Reading a minibinder's interface with a META domain-containing protein

The starting design is an 84-residue minibinder that lies across strands and loops of its target, a META domain-containing protein from a Flavobacteriales bacterium. All structures here, and all gains, losses and ties, are computed estimates rather than measurements.

Target: MKTTSIALLLLITLTANKCVNKAGPDLAAMKEKKWVVETLNGLRPELPDGAERPWLKLAGDQLQGFGGCNSLMGSYVLDGEKLSFSGIGSTKKYCEGIQPTENAVKEMLGKVDSFKLDGDQLRLLGSGKELAALRGE

Starting design: GDFNFFGMFKNFESYLMLFEIIKDEMSEEDRERAIEYLEEIEEYFDKKEENGKLSKKEEKELKKIQKKVFKIWRKYFEFDYYDQ

Here is the predicted structure of the unmutated complex.
């Protein structure tokens, strides 16, 4: 067993390349893509004219995002249709008229436990309810 | 639940990601100092990858540098806590 580790490493290396390139549709479709928030709890967020809409990205093994005013960073766990976020942090800017939307984005992230993906539309779910709908760019 | 800062920064890419997020908000002094600390941190991660692990002395020194980076980053970035 111990002396066969080299052969196992070679097999793992070949398999790992194929697995990365052949990741499941949900993983490939979700990762490294900018997901722009369209709705929170079924409603379009109220933002000042010209304001950039909140967005999320699963960048490597980190959550990266924009809450409407501040940049966001955190961790995520993605397993099948289960998805959770943790360790969410943000920069410290204040933007008049945007704080309610940004607070809602952060609160939503803390409640997510699963998702549904349909083409370029991502729905984040928590406790059986749709918390957010996002569109891929 | 408490945020585990060191758990979030298990690889060097995580340090770069947060630096890129905050670098334009940083003072020149903080930016220069952060770059120096990041270069030292990268060297320790490279050693860990080459050798499989760091010595006890190296782990202690890495922790000191990581605390210095965190002290800078807390000026520009705040972690929120949510119970799950």
């Amino acid at each position: 067993m111990k002396t066969t580790s080299i052969a196992l490493l070679l097999l793992i290396t070949l398999t790992a390349n194929k697995c990365v390139n052949k990741a499941g549709p949900d993983l490939a479709a979700m990762k490294e893509k900018k997901w722009v928030v369209e709705t929170l709890n079924g409603l379009r967020p109220e933002l000042p004219d010209g304001a950039e809409r909140p967005w999320l990205k699963l960048a490597g093994d980190q959550l990266q995002g924009f809450g409407g005013c501040n940049s966001l960073m955190g961790s995520y766990v993605l397993d099948g249709e289960k998805l959770s976020f943790s360790g969410i942090g943000s920069t410290k800017k204040y933007c008049e008229g945007i704080q309610p939307t940004e607070n809602a984005v952060k609160e939503m992230l803390g409640k997510v436990d699963s998702f549904k993906l349909d083409g370029d539309q991502l729905r984040l779910l928590g406790s059986g309810k749709e918390l957010a709908a996002l569109r891929g760019e | 639940g408490d945020f585990n800062f060191f758990g979030m920064f298990k690889n060097f890419e995580s340090y770069l990601m947060l630096f890129e997020i905050i670098k334009d908000e940083m003072s020149e002094e903080d930016r220069e100092r952060a770059i120096e600390y990041l270069e030292e941190i990268e060297e320790y991660f490279d050693k860990k990858e080459e050798n499989g692990k760091l010595s006890k002395k190296e782990e202690k020194e890495l922790k000191k540098i990581q605390k210095k980076v965190f002290k800078i980053w807390r000026k520009y970035f705040e972690f929120d806590y949510y119970d799950q």

The binder's M8 and its first helix, through M17, L18 and I21, gather around target M73. From the same helix, S14 hydrogen-bonds to target Q62 and E25 forms a salt bridge with target K93. Near the binder's C-terminus, F77 rests on target M73, G89, S90 and T91, while R74, E78 and D80 make backbone hydrogen bonds to target K92, S90 and I88, respectively.

Each trial applies swaps to the parent sequence, meaning the best binder so far, and is judged against it.

Trial 1 combines F3L, Y76E, F77Q and D80A. F3 has no steady contact, Y76 grazes the target's S90–K92 stretch, and F77 and D80 sit against the same loop. Would this variant be a stronger or a weaker candidate for binding?

Result: Much weaker, the prediction suggests, and no reliable pose emerges. Replacing the F77 ring with a polar amide plausibly costs nonpolar packing, though the other swaps may contribute.

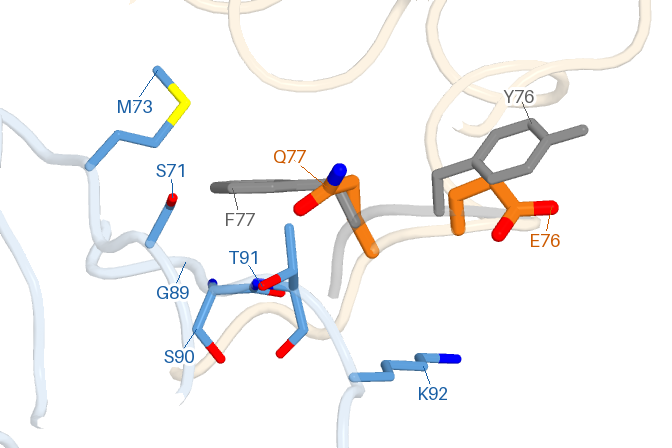
F77Q and Y76E near target M73 and G89–K92, with old side chains gray, new ones orange and target residues blue. Here and below, any dashes link polar atoms that lie close in one sampled model; the text counts only contacts that most of the models share.

Trial 2 makes F3Y, N11S, R33E and F77Q. Apart from F77, only N11 reaches the target, brushing its D61. Do these swaps make the association less stable?

Result: Yes, predicted stability falls sharply, leaving the binder's placement uncertain. The other swaps lie at or beyond the edge of the interface, so F77Q is the leading suspect.

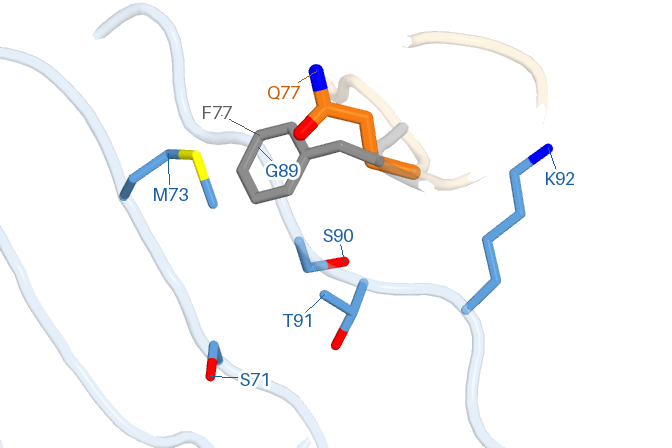
F77Q beside target S71, M73 and G89–K92.

Trial 3 brings F3Y, L18R, I22F and K75L. L18 leans on target M73, while I22 and K75 skim target T91 and K92. What happens to recognition of the target?

Result: Predicted recognition suffers badly, with no dependable pose. A charged arginine is probably a poor neighbor for methionine, and the larger ring at 22 may add crowding.

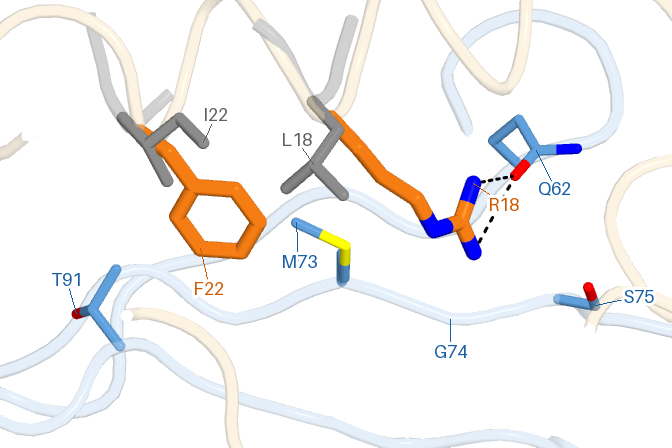
L18R and I22F with target Q62, M73 and T91.

Trial 4 introduces F3Y, M8K, M17Q and F77E. M8, M17 and F77 all touch target M73, and M17 also meets target Q62. Is this a stronger or a weaker candidate?

Result: Far weaker, by the prediction, and the complex cannot be modelled with confidence. Polar and charged groups likely strip away the greasy surroundings that suit target M73.

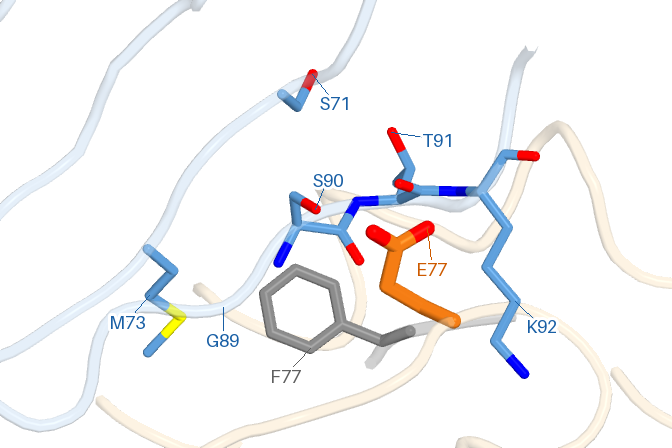
F77E, laid onto the parent's pose, near target M73 and G89–K92.

Trial 5 tries E25D, F77E, E78L and Y82T. Besides F77, this involves E25's salt bridge, E78's contacts with target S90 and K92, and Y82's faint touch on target K106 and E107. Is the association less stable?

Result: Yes, it is predicted to be much less stable, and no trustworthy pose appears. Putting a carboxylate where a ring packed would be costly, although F77E is not tested alone.

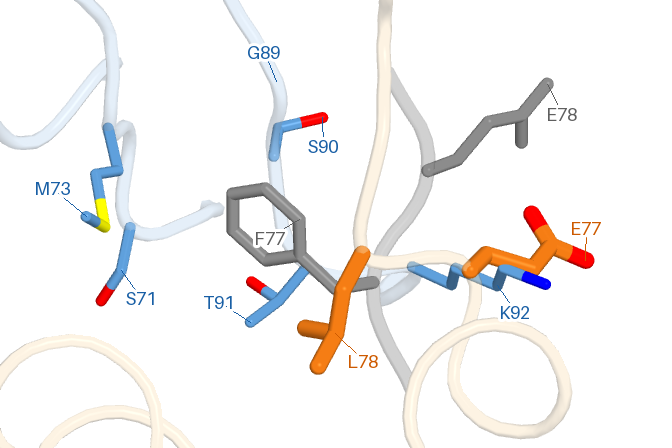
F77E and E78L, laid onto the parent's pose, near target M73 and G89–K92.

Trial 6 consists of L18Y, R74Q, F77L and Y82M. L18 and F77 flank target M73, R74 has its backbone bond to target K92, and Y82 is peripheral. How does recognition respond?

Result: It suffers in the model. Y18 still meets target M73 and Q74 keeps the backbone bond, but L77 misses target G89 and E25's salt bridge disappears. Leucine may cover this patch less fully than a flat ring.

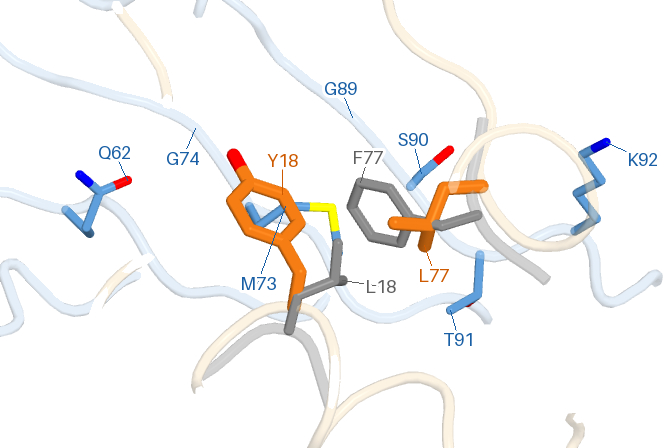
F77L and L18Y with target Q62, M73 and G89–K92.

Trial 7 applies F3T, F9L, Y76Q and F77Y. F9 just reaches target M73, and Y76 lies next to F77 along the target loop. Would binding be stronger or weaker?

Result: Weaker, the calculation suggests, with an uncertain pose. Tyrosine's hydroxyl may fit poorly at 77, but the loss of aromatic rings elsewhere could equally be responsible.

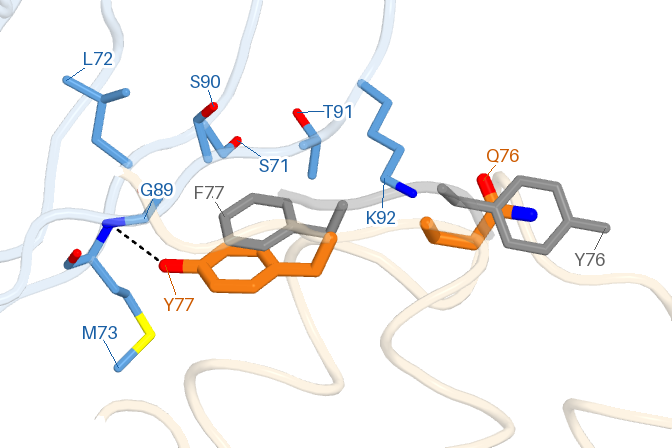
F77Y and Y76Q by target S71–M73 and G89–K92.

Trial 8 makes L18F, E78R, F79Y and Y82E. L18 contacts target M73, E78 rests on target K92, and F79 and Y82 make only glancing contact. Does the complex lose stability?

Result: Yes, predicted stability declines. F18 stays on target M73 and Y79 settles on target G87, but S14's hydrogen bond is lost. R78 keeps its predecessor's contacts while bringing positive charge near target K106, a likely source of repulsion.

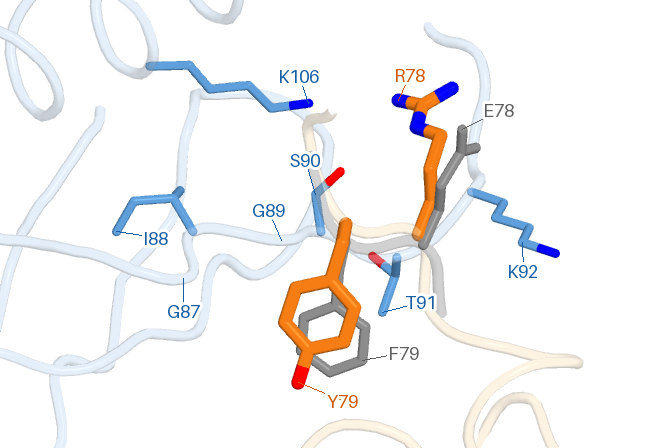
E78R and F79Y with target G87–K92 and K106.

Trial 9 combines S14Q, L18I, F79Y and Q84L. S14 bonds to target Q62 and L18 touches target M73, while F79 and Q84 graze the target, the latter at its F85 and G110. What is the effect on recognition?

Result: Predicted recognition suffers, and no pose is convincing. Glutamine may be too long for position 14, or branched isoleucine awkward at 18, but there are no contacts to check either idea against.

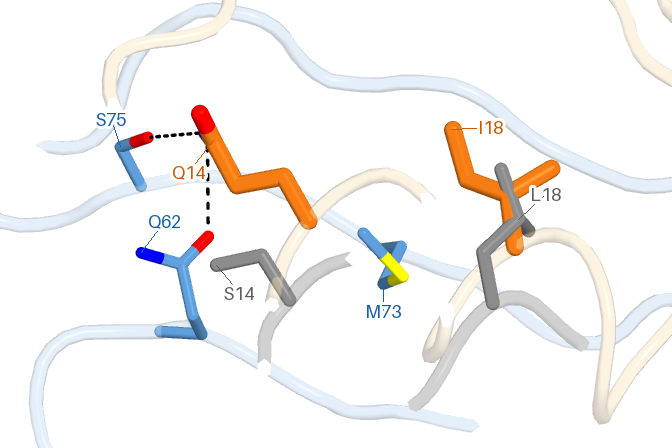
S14Q and L18I near target Q62, M73 and S75.

Trial 10 introduces I21F, K75R, F79L and Y82F. I21 sits on target M73, and the others touch the target only lightly. Is the variant a stronger or a weaker candidate?

Result: Weaker, it seems from the model. F21 spreads over target S71, L72, M73 and T91, yet M17 leaves target M73, F77 leaves target T91, and S14 loses its bond. The big ring appears to gain contact at its neighbors' expense.

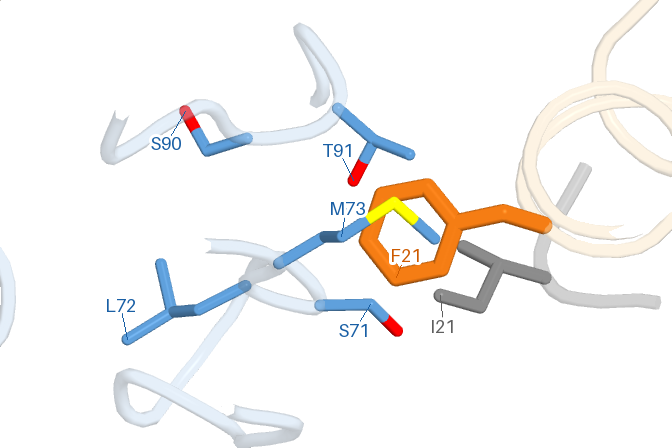
I21F against target S71–M73, S90 and T91.

Trial 11 brings L18D, E25R, K75D and Q84D. L18 lies on target M73, E25 pairs with target K93, and K75 and Q84 are marginal. Is the association destabilized?

Result: Yes, severely in the prediction, with no reliable placement. Aspartate beside methionine and arginine facing lysine are both plausible causes.

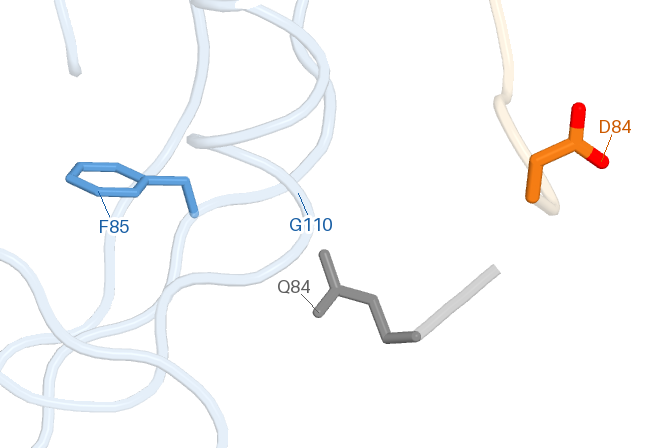
Q84D, laid onto the parent's pose, near target F85 and G110.

Trial 12 makes S14A alone, at the serine that hydrogen-bonds to target Q62. How does this affect recognition?

Result: Predicted recognition improves, and S14A enters the parent sequence. A14 packs against target Q62, so the hydrogen bond is dispensable. Alanine favors helices and has no hydroxyl to strip of water, which may explain the gain.

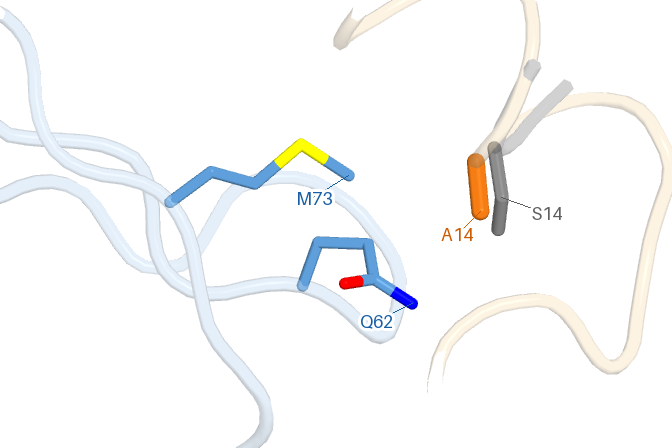
S14A beside target Q62 and M73.

Trial 13 tries M17H, I22T, I65V and E78D. M17 touches target Q62 and M73, I22 skims target T91, I65 has no steady contact, and E78 meets target S90 and K92. Would this be a stronger or a weaker candidate?

Result: Stronger, the prediction suggests, and all four swaps carry forward. H17 packs on target Q64 and M73, I21 moves from target M73 to S71 and T91, and D78 keeps the backbone bond. E25 now rests on target K93 without a salt bridge, and a hydrogen bond from N11 to target D61 is lost. Histidine may suit this boundary between polar and greasy surface, but no swap can be credited separately.

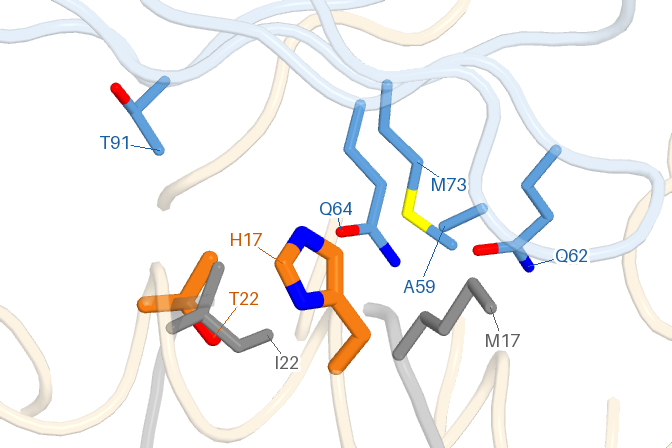
M17H and I22T with target Q62, Q64, M73 and T91.

Trial 14 applies F3E, A14F, E25P and F77I. F3 has no steady contact, A14 now lightly touches target Q62 and M73, E25 leans on target K93, and F77 holds its original patch. Is the association less stable?

Result: Yes, far less stable as modelled, and the binder shifts. F14 packs on target Q62 and M73 and new hydrogen bonds form, but H17 loses target M73, I77 loses target T91, and P25 loses steady contact. Bulk at 14 and a helix-disrupting proline may both distort the fit.

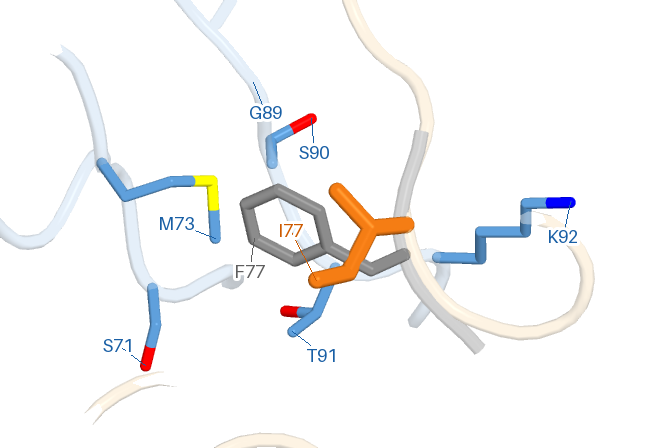
F77I near target S71, M73 and G89–K92.

Trial 15 makes only E25D, shortening the acid that rests on target K93. What does this do to recognition?

Result: Predicted recognition looks essentially the same, so the parent sequence stays. D25 forms a salt bridge with target K93, perhaps one too exposed to water to add much.

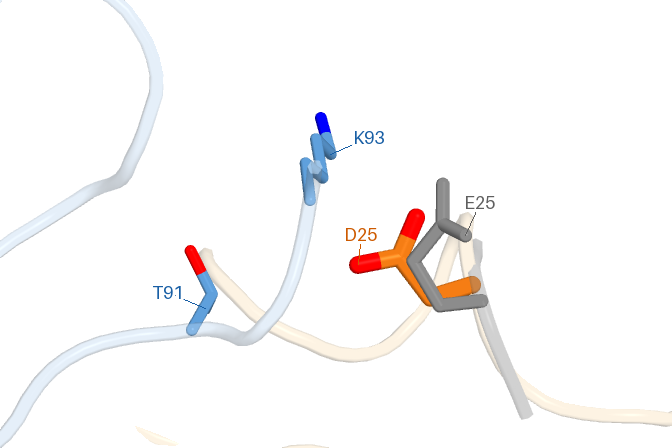
E25D with target T91 and K93.

Trial 16 combines M8G, E25D, R74E and Y82S. In this parent, M8 has a backbone bond to target Q62 and touches target G74 and G87. E25, R74 and Y82 contact target K93, K92 and K106, respectively. Would binding be stronger or weaker?

Result: Stronger, by the prediction, and all four swaps are kept. The pose shifts, G8 and S82 make no steady contact, and D25 only brushes target K93. E74 retains the backbone bond, and D83 gains a hydrogen bond to the backbone of target G87. Extra negative charge near the target's lysines may help, but the contacts do not clearly explain the gain.

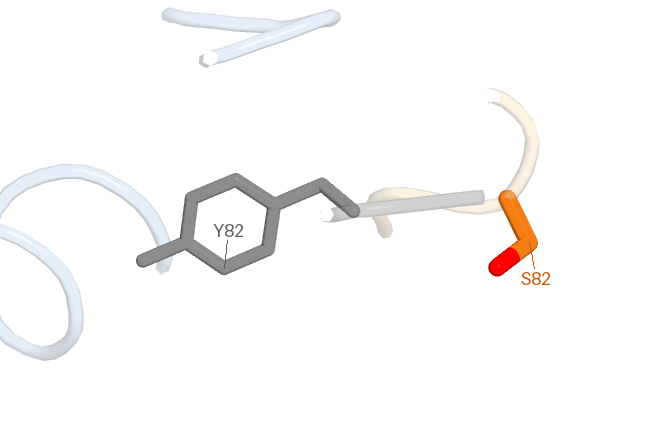
Y82S, with the earlier binder laid onto the variant's pose and no target residue close enough to draw.

Trial 17 makes N11K, K75L, F77L and D80Q. N11 and K75 graze target D61 and K92, F77 occupies its usual patch, and D80 packs on target G87 and I88. Does the association become less stable?

Result: Yes, predicted stability drops steeply and the binder moves. Q80 forms a backbone bond to target I88, but L77 retains only target T91, F9 and H17 leave target M73, and D83 loses its bond. Losing the ring at 77 may loosen the whole cluster.

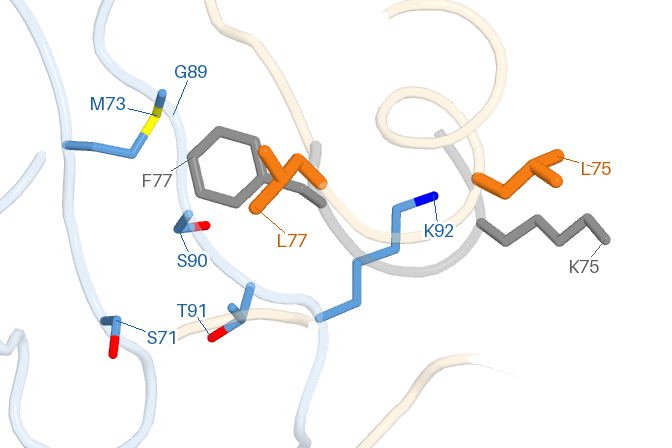
F77L and K75L near target M73 and G89–K92.

The best design comes from trial 16 and carries M8G, S14A, M17H, I22T, E25D, I65V, R74E, E78D and Y82S. It is predicted to bind far better than the start, with a confidently modelled interface.

Final design: GDFNFFGGFKNFEAYLHLFEITKDDMSEEDRERAIEYLEEIEEYFDKKEENGKLSKKEEKELKKVQKKVFKIWEKYFDFDYSDQ

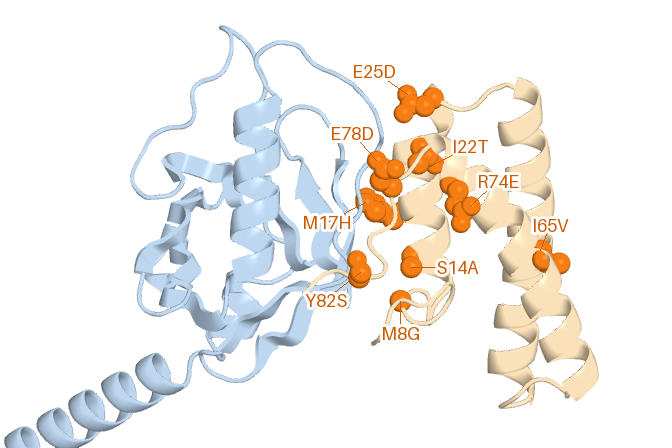
The final complex, with the target pale blue, the binder pale orange and side chains that differ from the start as orange spheres.

The predictions favor a binder that surrounds target M73 with largely nonpolar side chains, here F9, H17, L18 and F77. Phenylalanine at 77 also spans target G89–T91, and every variant replacing it fares worse, though always with other swaps present. Small alanine suits position 14, histidine at 17 hydrogen-bonds to target Q64, and I21 rests on target S71.

Along the target's G87–K92 loop, the predictions favor hydrogen bonds to the backbone, supplied by E74, D78 and D83, with D80 packing alongside. Acidic side chains seem to suit this lysine-rich edge, where D78 forms a salt bridge with target K92, although the bridge from position 25 appears optional. The predictions argue against charge at 18 or 77, bulk at 14 or 21, and positive side chains facing the target's lysines.